Biochemist: The target is the Rho-GAP domain of human unconventional myosin-IXb: DSLTSDKASVPIVLEKLLEHVEMHGLYTEGLYRKSGAANRTRELRQALQTDPAAVKLENFPIHAITGVLKQWLRELPEPLMTFAQYGDFLRAVELPEKQEQLAAIYAVLEHLPEANHNSLERLIFHLVKVALLEDVNRMSPGALAIIFAPCLLRCPDNSDPLTSMKDVLKITTCVEMLIKEQMRKY

The starting nanobody, numbered sequentially along its chain, is: QLQLVESGGGLVQAGGSMRLSCAASGSIAGYMMGWHRQAPGKQRELVAAIGRVRTGYDDSVKGRFTISRDNTKNTVYLQMNSLKVEDTAVYYCARLDYTDSGPRFYWGQGTQVTVSS

A model of the two together, with the target as the first chain:
Amino acid sequence: DSLTSDKASVPIVLEKLLEHVEMHGLYTEGLYRKSGAANRTRELRQALQTDPAAVKLENFPIHAITGVLKQWLRELPEPLMTFAQYGDFLRAVELPEKQEQLAAIYAVLEHLPEANHNSLERLIFHLVKVALLEDVNRMSPGALAIIFAPCLLRCPDNSDPLTSMKDVLKITTCVEMLIKEQMRKY
Amino acid sequence: QLQLVESGGGLVQAGGSMRLSCAASGSIAGYMMGWHRQAPGKQRELVAAIGRVRTGYDDSVKGRFTISRDNTKNTVYLQMNSLKVEDTAVYYCARLDYTDSGPRFYWGQGTQVTVSS
């Protein structure tokens, strides 16, 4: 539900899901790309809503766990990268040079609320771990960005088809650049 | 899997008209479709898009280009009128699928449009 408890902590549900995937899922082929059974994904989601501390993630298939993580991000009342910063992230990737794009993206990140910034950092670090094992799991930074960009960035207004199609390409580029830059520093 | 094949390009004089077609190997009903173009030395740019009902156009082509679809023929069209030399580009058809694993673009191989003065 809430991103955090008002402090700079990462939400309990998010941390629990990410830790499990890091311990048990990084070698899984098609991680995040493949889907779990809908009934198991729904069952897990309901259990996490009822009592997240009591849930035993090992009782669920890895693809149900990743499915719930993606769904949890999509269903936040405000996306993790916020409505307020959406336009600035898109303008950043429109700059002519890659180094300018990166600088602008990181400047926009500094305007995120602390809780959002901390949760995003935790998630990007996780995606870097996944991408570093691409040789085994087959998930490149680009593949992960395609999946996660719509989970992290949503247009605050309904858009015409031209704008909608343009934005999909741009938000994917933004998230891919974040993953790649953090891989470089790793 | 899905194939998109553009046709109808060629050489045309400025002020002329041309209609591009994009034949899909599968259904296009319910999918967002678009036309992109790439001029020499430039980035590929989206110029027209069509959803189930609505259309949208880049300002550079608004009023001159019309995107349309025939779902029974799995074909998307781009009618280009009042062509300008700057419209010279390779034109690509695209289909955008919204999937549980994120959005996915399918691209055609492109058709050349050359506008001579």

Structural biologist: Every structure and effect here is a model's prediction rather than a measurement.

Biochemist: What do S101D and P103Y, both in the binder's CDR3, do?

Structural biologist: Predicted binding is about the same, so the starting design remains the running best. Aspartate 101 still rests against target R33 but loses serine's hydrogen bond to its backbone. Tyrosine 103 keeps proline's contacts with target P150 and V168 and trades I146 for I171. Elsewhere, binder R54 and Y98 gain hydrogen bonds while D58 loses its salt bridge to target K166, so gains and losses may cancel.

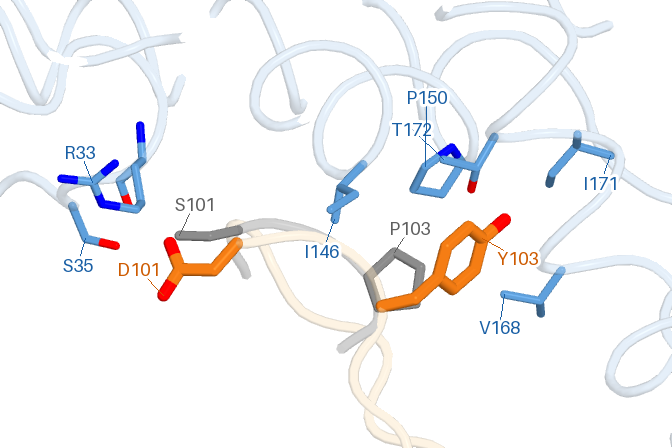
P103Y and S101D near target R33, I146, P150, V168 and I171, with old side chains gray, new ones orange and target residues blue. The close-ups each come from a single predicted structure, whose polar contacts are dashed; the text counts only contacts that most of the models share.

Biochemist: And P103Y paired with G30N in CDR1?

Structural biologist: That design is predicted to bind more tightly and becomes the running best. Position 30 makes no lasting contact before or after, and tyrosine 103 lies against target P150 and V168 while giving up I146. These contacts don't explain the gain.

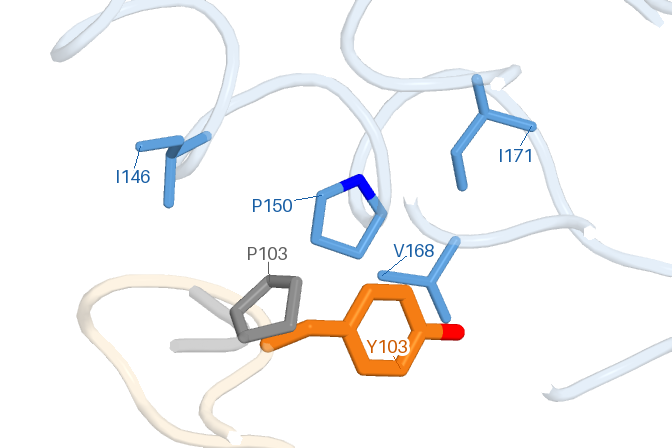
P103Y beside target I146, P150, V168 and I171.

Biochemist: What about A29S, G56S and S101Y?

Structural biologist: The predicted effect is neutral, and none is kept. Position 29 stays out of the interface. In CDR2, glycine 56 only grazes the target, whereas serine touches target P161 and hydrogen-bonds to D160 and the L162 backbone. Tyrosine 101 swaps the bond to target R33's backbone for one to S35. Losses elsewhere, including binder D58's salt bridge, may offset the additions.

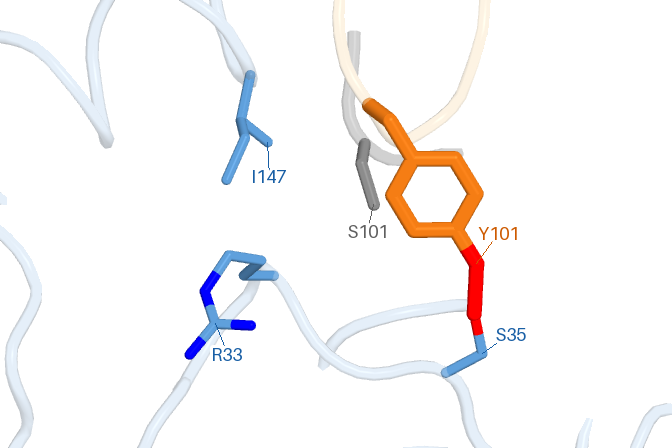
S101Y with target R33, S35 and I147.

Biochemist: How do Y98M and Y103V in CDR3 fare?

Structural biologist: The result is expected to be a stronger binder, and both changes carry forward. Tyrosine 98 leans on target R74 and P150, while methionine only brushes P150 and V168. Valine 103 retains target P150 and V168 and adds a main-chain hydrogen bond with the backbone of I146. A compact, beta-branched residue may help the backbones meet, though this step doesn't separate the two changes.

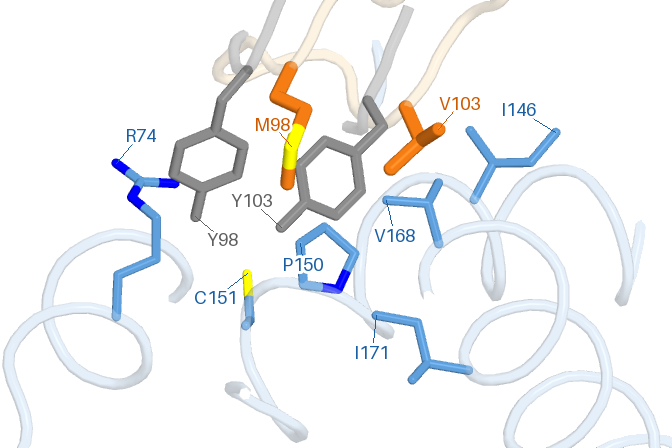
Y103V and Y98M among target R74, I146, P150 and V168.

Biochemist: What happens with M32R, T55Y and G56M?

Structural biologist: The design is far less likely to bind, by the model, and is dropped. In the running best, methionine 32 sits against target P161, S164 and M165, with binder positions 55 and 56 close to P161. The variant has no reliable placement, so its contacts are unknown. Added charge and bulk may crowd this largely nonpolar patch.

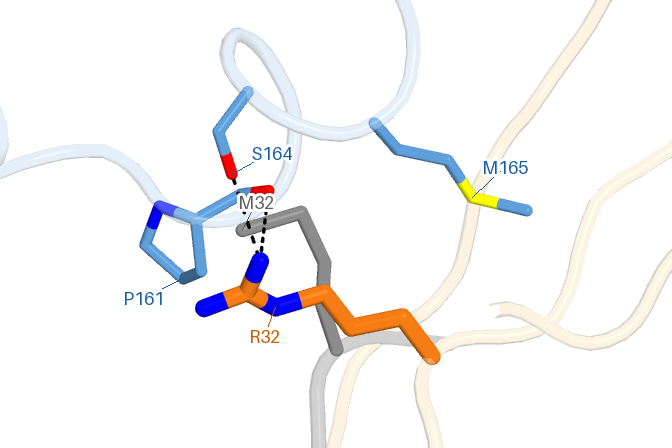
M32R with target P161, S164 and M165.

Biochemist: And G56I, V103W and F105L?

Structural biologist: The predicted effect is strongly negative, so the running best stands. Beforehand, binder V103 touches target P150 and V168, and binder F105 covers target M165, V168 and L169. Afterwards the model cannot settle on a complex. Tryptophan may be too large, leucine may cover less, or isoleucine may not fit at 56.

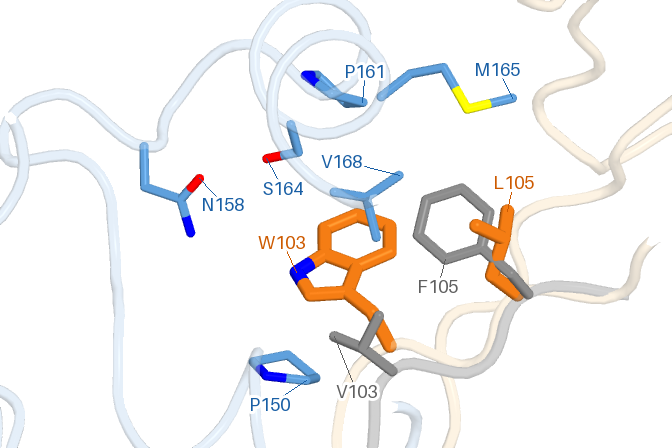
V103W and F105L near target P150, M165 and V168, with the old binder laid onto the new pose.

Biochemist: Suppose V53D in CDR2 comes with M98Y and V103P?

Structural biologist: That is predicted to bind much more weakly and isn't kept. Position 53 has no stable contact either way. Tyrosine 98 and proline 103 both touch target P150 and V168, but the backbone bond with I146 disappears, and binder F105 loses target V168 and L169. Proline has no amide hydrogen to donate, which may contribute.

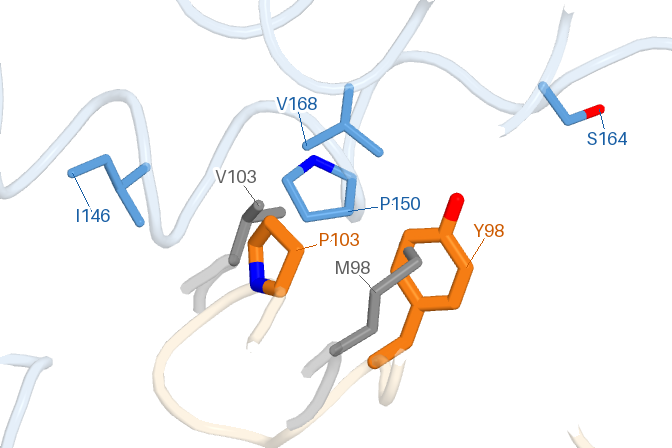
V103P and M98Y beside target I146, P150, S164 and V168.

Biochemist: What do G56S and S101G give?

Structural biologist: Predicted binding is essentially unchanged, and the running best stays. Serine 56 again bonds to the backbone of target L162, but glycine 101 gives up the bond to target R33, and binder F105 slips off target V168 and L169. It looks like an even trade.

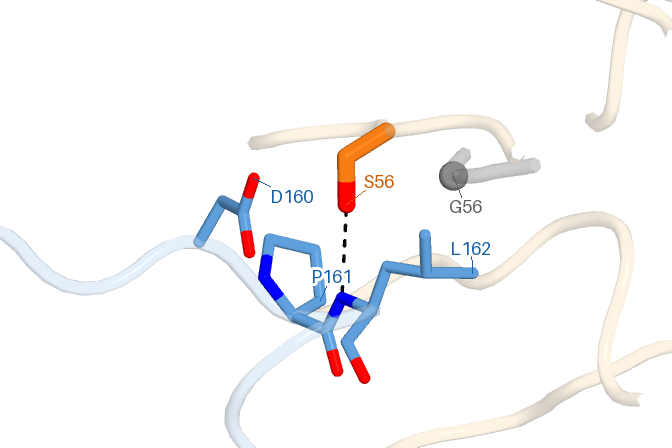
G56S next to target D160, P161 and L162.

Biochemist: How about M32P with V103Y?

Structural biologist: This is expected to be a weaker binder, so it is set aside. Proline 32 keeps target M165 but loses methionine's reach to P161 and S164. Tyrosine 103 gains target I171 yet lacks the backbone bond with I146, and binder F105 again loses contacts. Either change could be responsible.

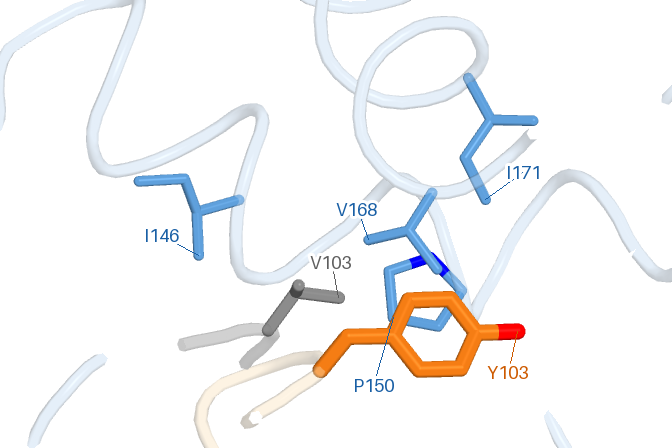
V103Y with target I146, P150, V168 and I171.

Biochemist: What comes of R54L in CDR2 and G102W in CDR3?

Structural biologist: Binding is much less likely, by the model, and neither is retained. Arginine 54 touches target S159 and P161 and bonds to the S159 backbone, which leucine's side chain cannot do. Glycine 102 skims target I146 and I147, where tryptophan may lack room. No trustworthy new arrangement emerges to test either idea.

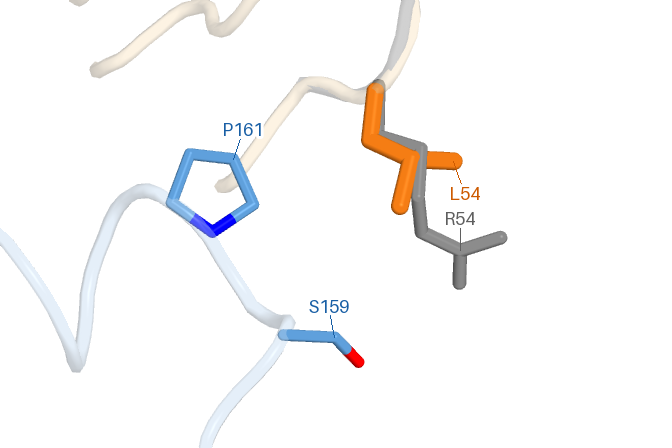
R54L near target S159 and P161, with the old binder superimposed on the new pose.

Biochemist: And M32P with T55I?

Structural biologist: The predicted effect is slightly negative, leaving the running best in place. Position 55 only grazes target P161 with either side chain. Proline 32 again holds only target M165, while binder R54 loses its bond to target S159 and binder F105 loses target L169. Those losses could explain the dip.

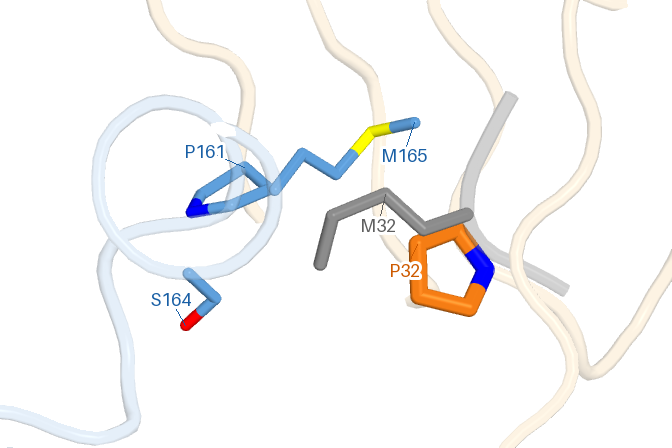
M32P beside target P161, S164 and M165.

Biochemist: What if G56S and S101G are combined with V103I?

Structural biologist: The design is predicted to bind more tightly, and all three enter the running best. Serine 56 bonds to target D160 and the L162 backbone, while glycine 101 loses the bond to target R33. Isoleucine 103 preserves valine's backbone bond with target I146 and its contacts with P150 and V168. Since the other two changes are neutral as a pair, V103I appears to make the difference in their company, perhaps because its extra carbon fills the nonpolar site better.

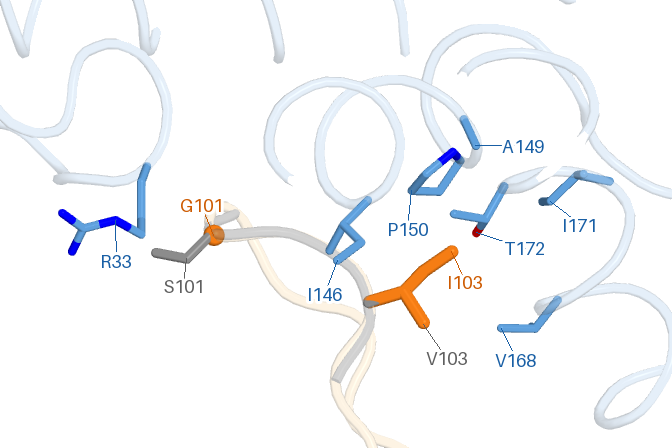
V103I and S101G among target R33, I146, P150 and V168.

Biochemist: What is the effect of D100L and G102V in CDR3?

Structural biologist: A far weaker binder is expected, and both are discarded. Aspartate 100 forms salt bridges with target K70 and R74 and a hydrogen bond with S35. Leucine's side chain can do none of that, and the variant isn't placed with any certainty. Losing the charge is a plausible cause, though valine 102 may also crowd target I146 and I147.

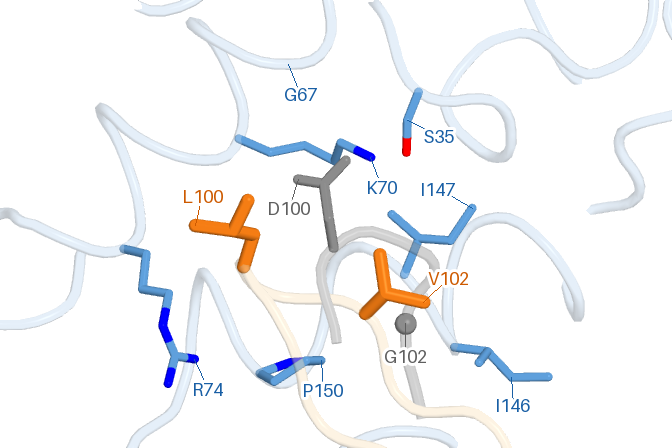
D100L and G102V with target S35, K70, R74, I146 and I147.

Biochemist: How do Y57W, D58R and G102W turn out?

Structural biologist: They make binding far less likely, by the model, so nothing carries forward. In CDR2, tyrosine 57 lightly touches target L162, and aspartate 58 pairs with target K166. Arginine would put like charges together, but the new pose is too uncertain to interpret, and replacing glycine 102 is again a suspect.

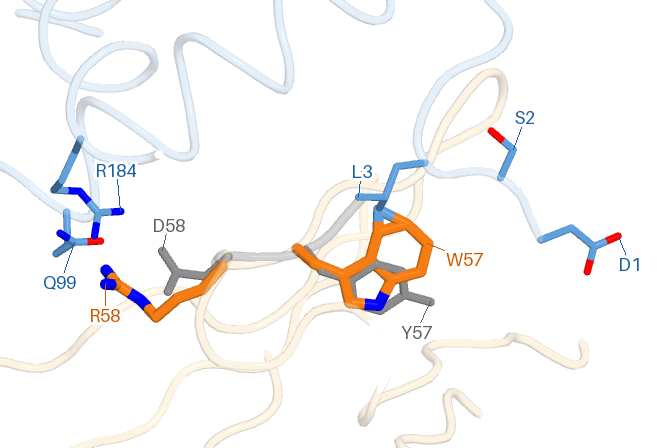
Y57W and D58R with target D1, S2, L3, Q99 and R184, the old binder overlaid on the new pose.

Biochemist: What about M32P with M98I?

Structural biologist: The predicted effect is positive, making this the running best. Position 98 shifts its contact from target V168 to P150, a nonpolar ring that suits isoleucine. Proline 32 keeps only target M165, and binder R54 loses a hydrogen bond to target S159. M32P also appears in two unfavorable steps, so M98I is the likelier contributor, but the background differs and neither change is isolated.

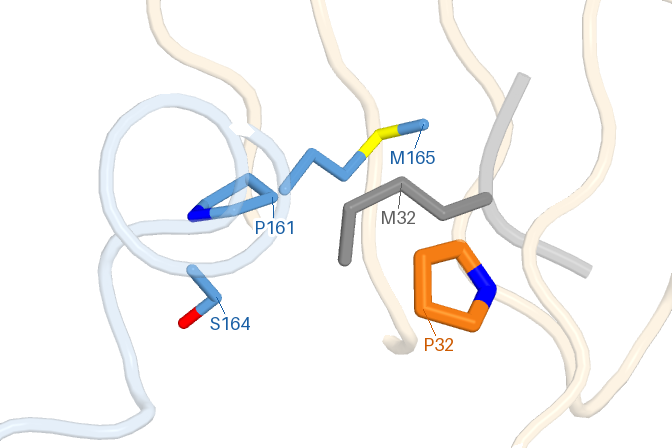
M32P near target P161, S164 and M165.

Biochemist: And M33F in CDR1, with G101K and G102V?

Structural biologist: That variant is predicted to bind much more weakly and is dropped. Methionine 33 brushes target M165, and both glycines skim target I146 and I147. There is no dependable complex afterwards. Larger side chains may distort the loops, and lysine could be repelled by target R33.

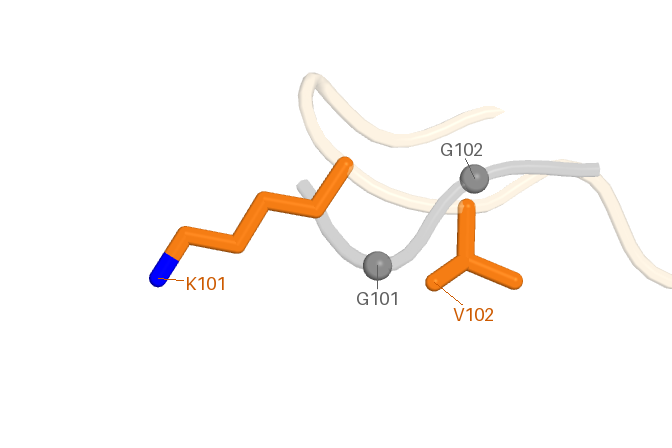
G101K and G102V, with the old binder laid onto the new pose and no target residue close enough to draw.

Biochemist: Which design is best overall?

Structural biologist: The one carrying G30N, M32P, G56S, Y98I, S101G and P103I relative to the start. It is expected to be a far stronger binder, with a confidently modelled interface: QLQLVESGGGLVQAGGSMRLSCAASGSIANYPMGWHRQAPGKQRELVAAIGRVRTSYDDSVKGRFTISRDNTKNTVYLQMNSLKVEDTAVYYCARLDITDGGIRFYWGQGTQVTVSS

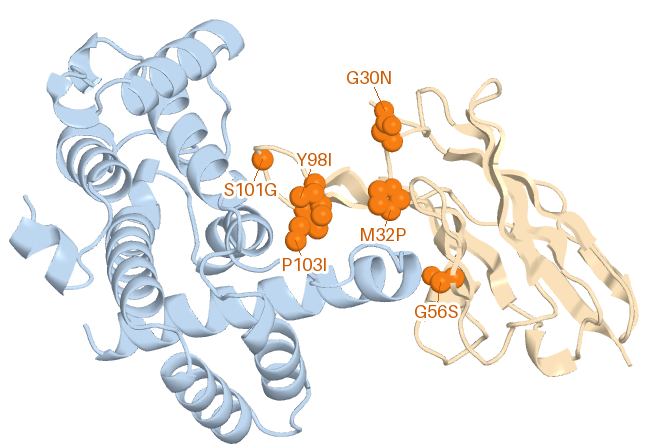
The final complex, with the target pale blue, the binder pale orange and side chains that differ from the start as orange spheres.

Biochemist: So what does this target want from a binder?

Structural biologist: The predictions favor a nonpolar center with polar anchors around it. At binder 103 they favor isoleucine or valine, lying on target P150 and V168 with a backbone bond to I146. Binder I98, L96 and F105 extend that cover over target P150, M165 and V168, while binder P32, L46 and A49 meet the target's stretch from P161 to M165.

Around this, the favored designs keep binder D100 against target K70 and R74, binder D58 against target K166, and binder R54 near target S159. A small hydrogen-bonding serine fits at 56, facing target D160 and L162, though it brings no clear predicted gain without V103I.

The predictions disfavor combinations that replace glycine 102, put bulk at 56, tryptophan at 103 or arginine at 32, or remove either acidic anchor. Each of those changes comes with others, so its individual cost remains an inference.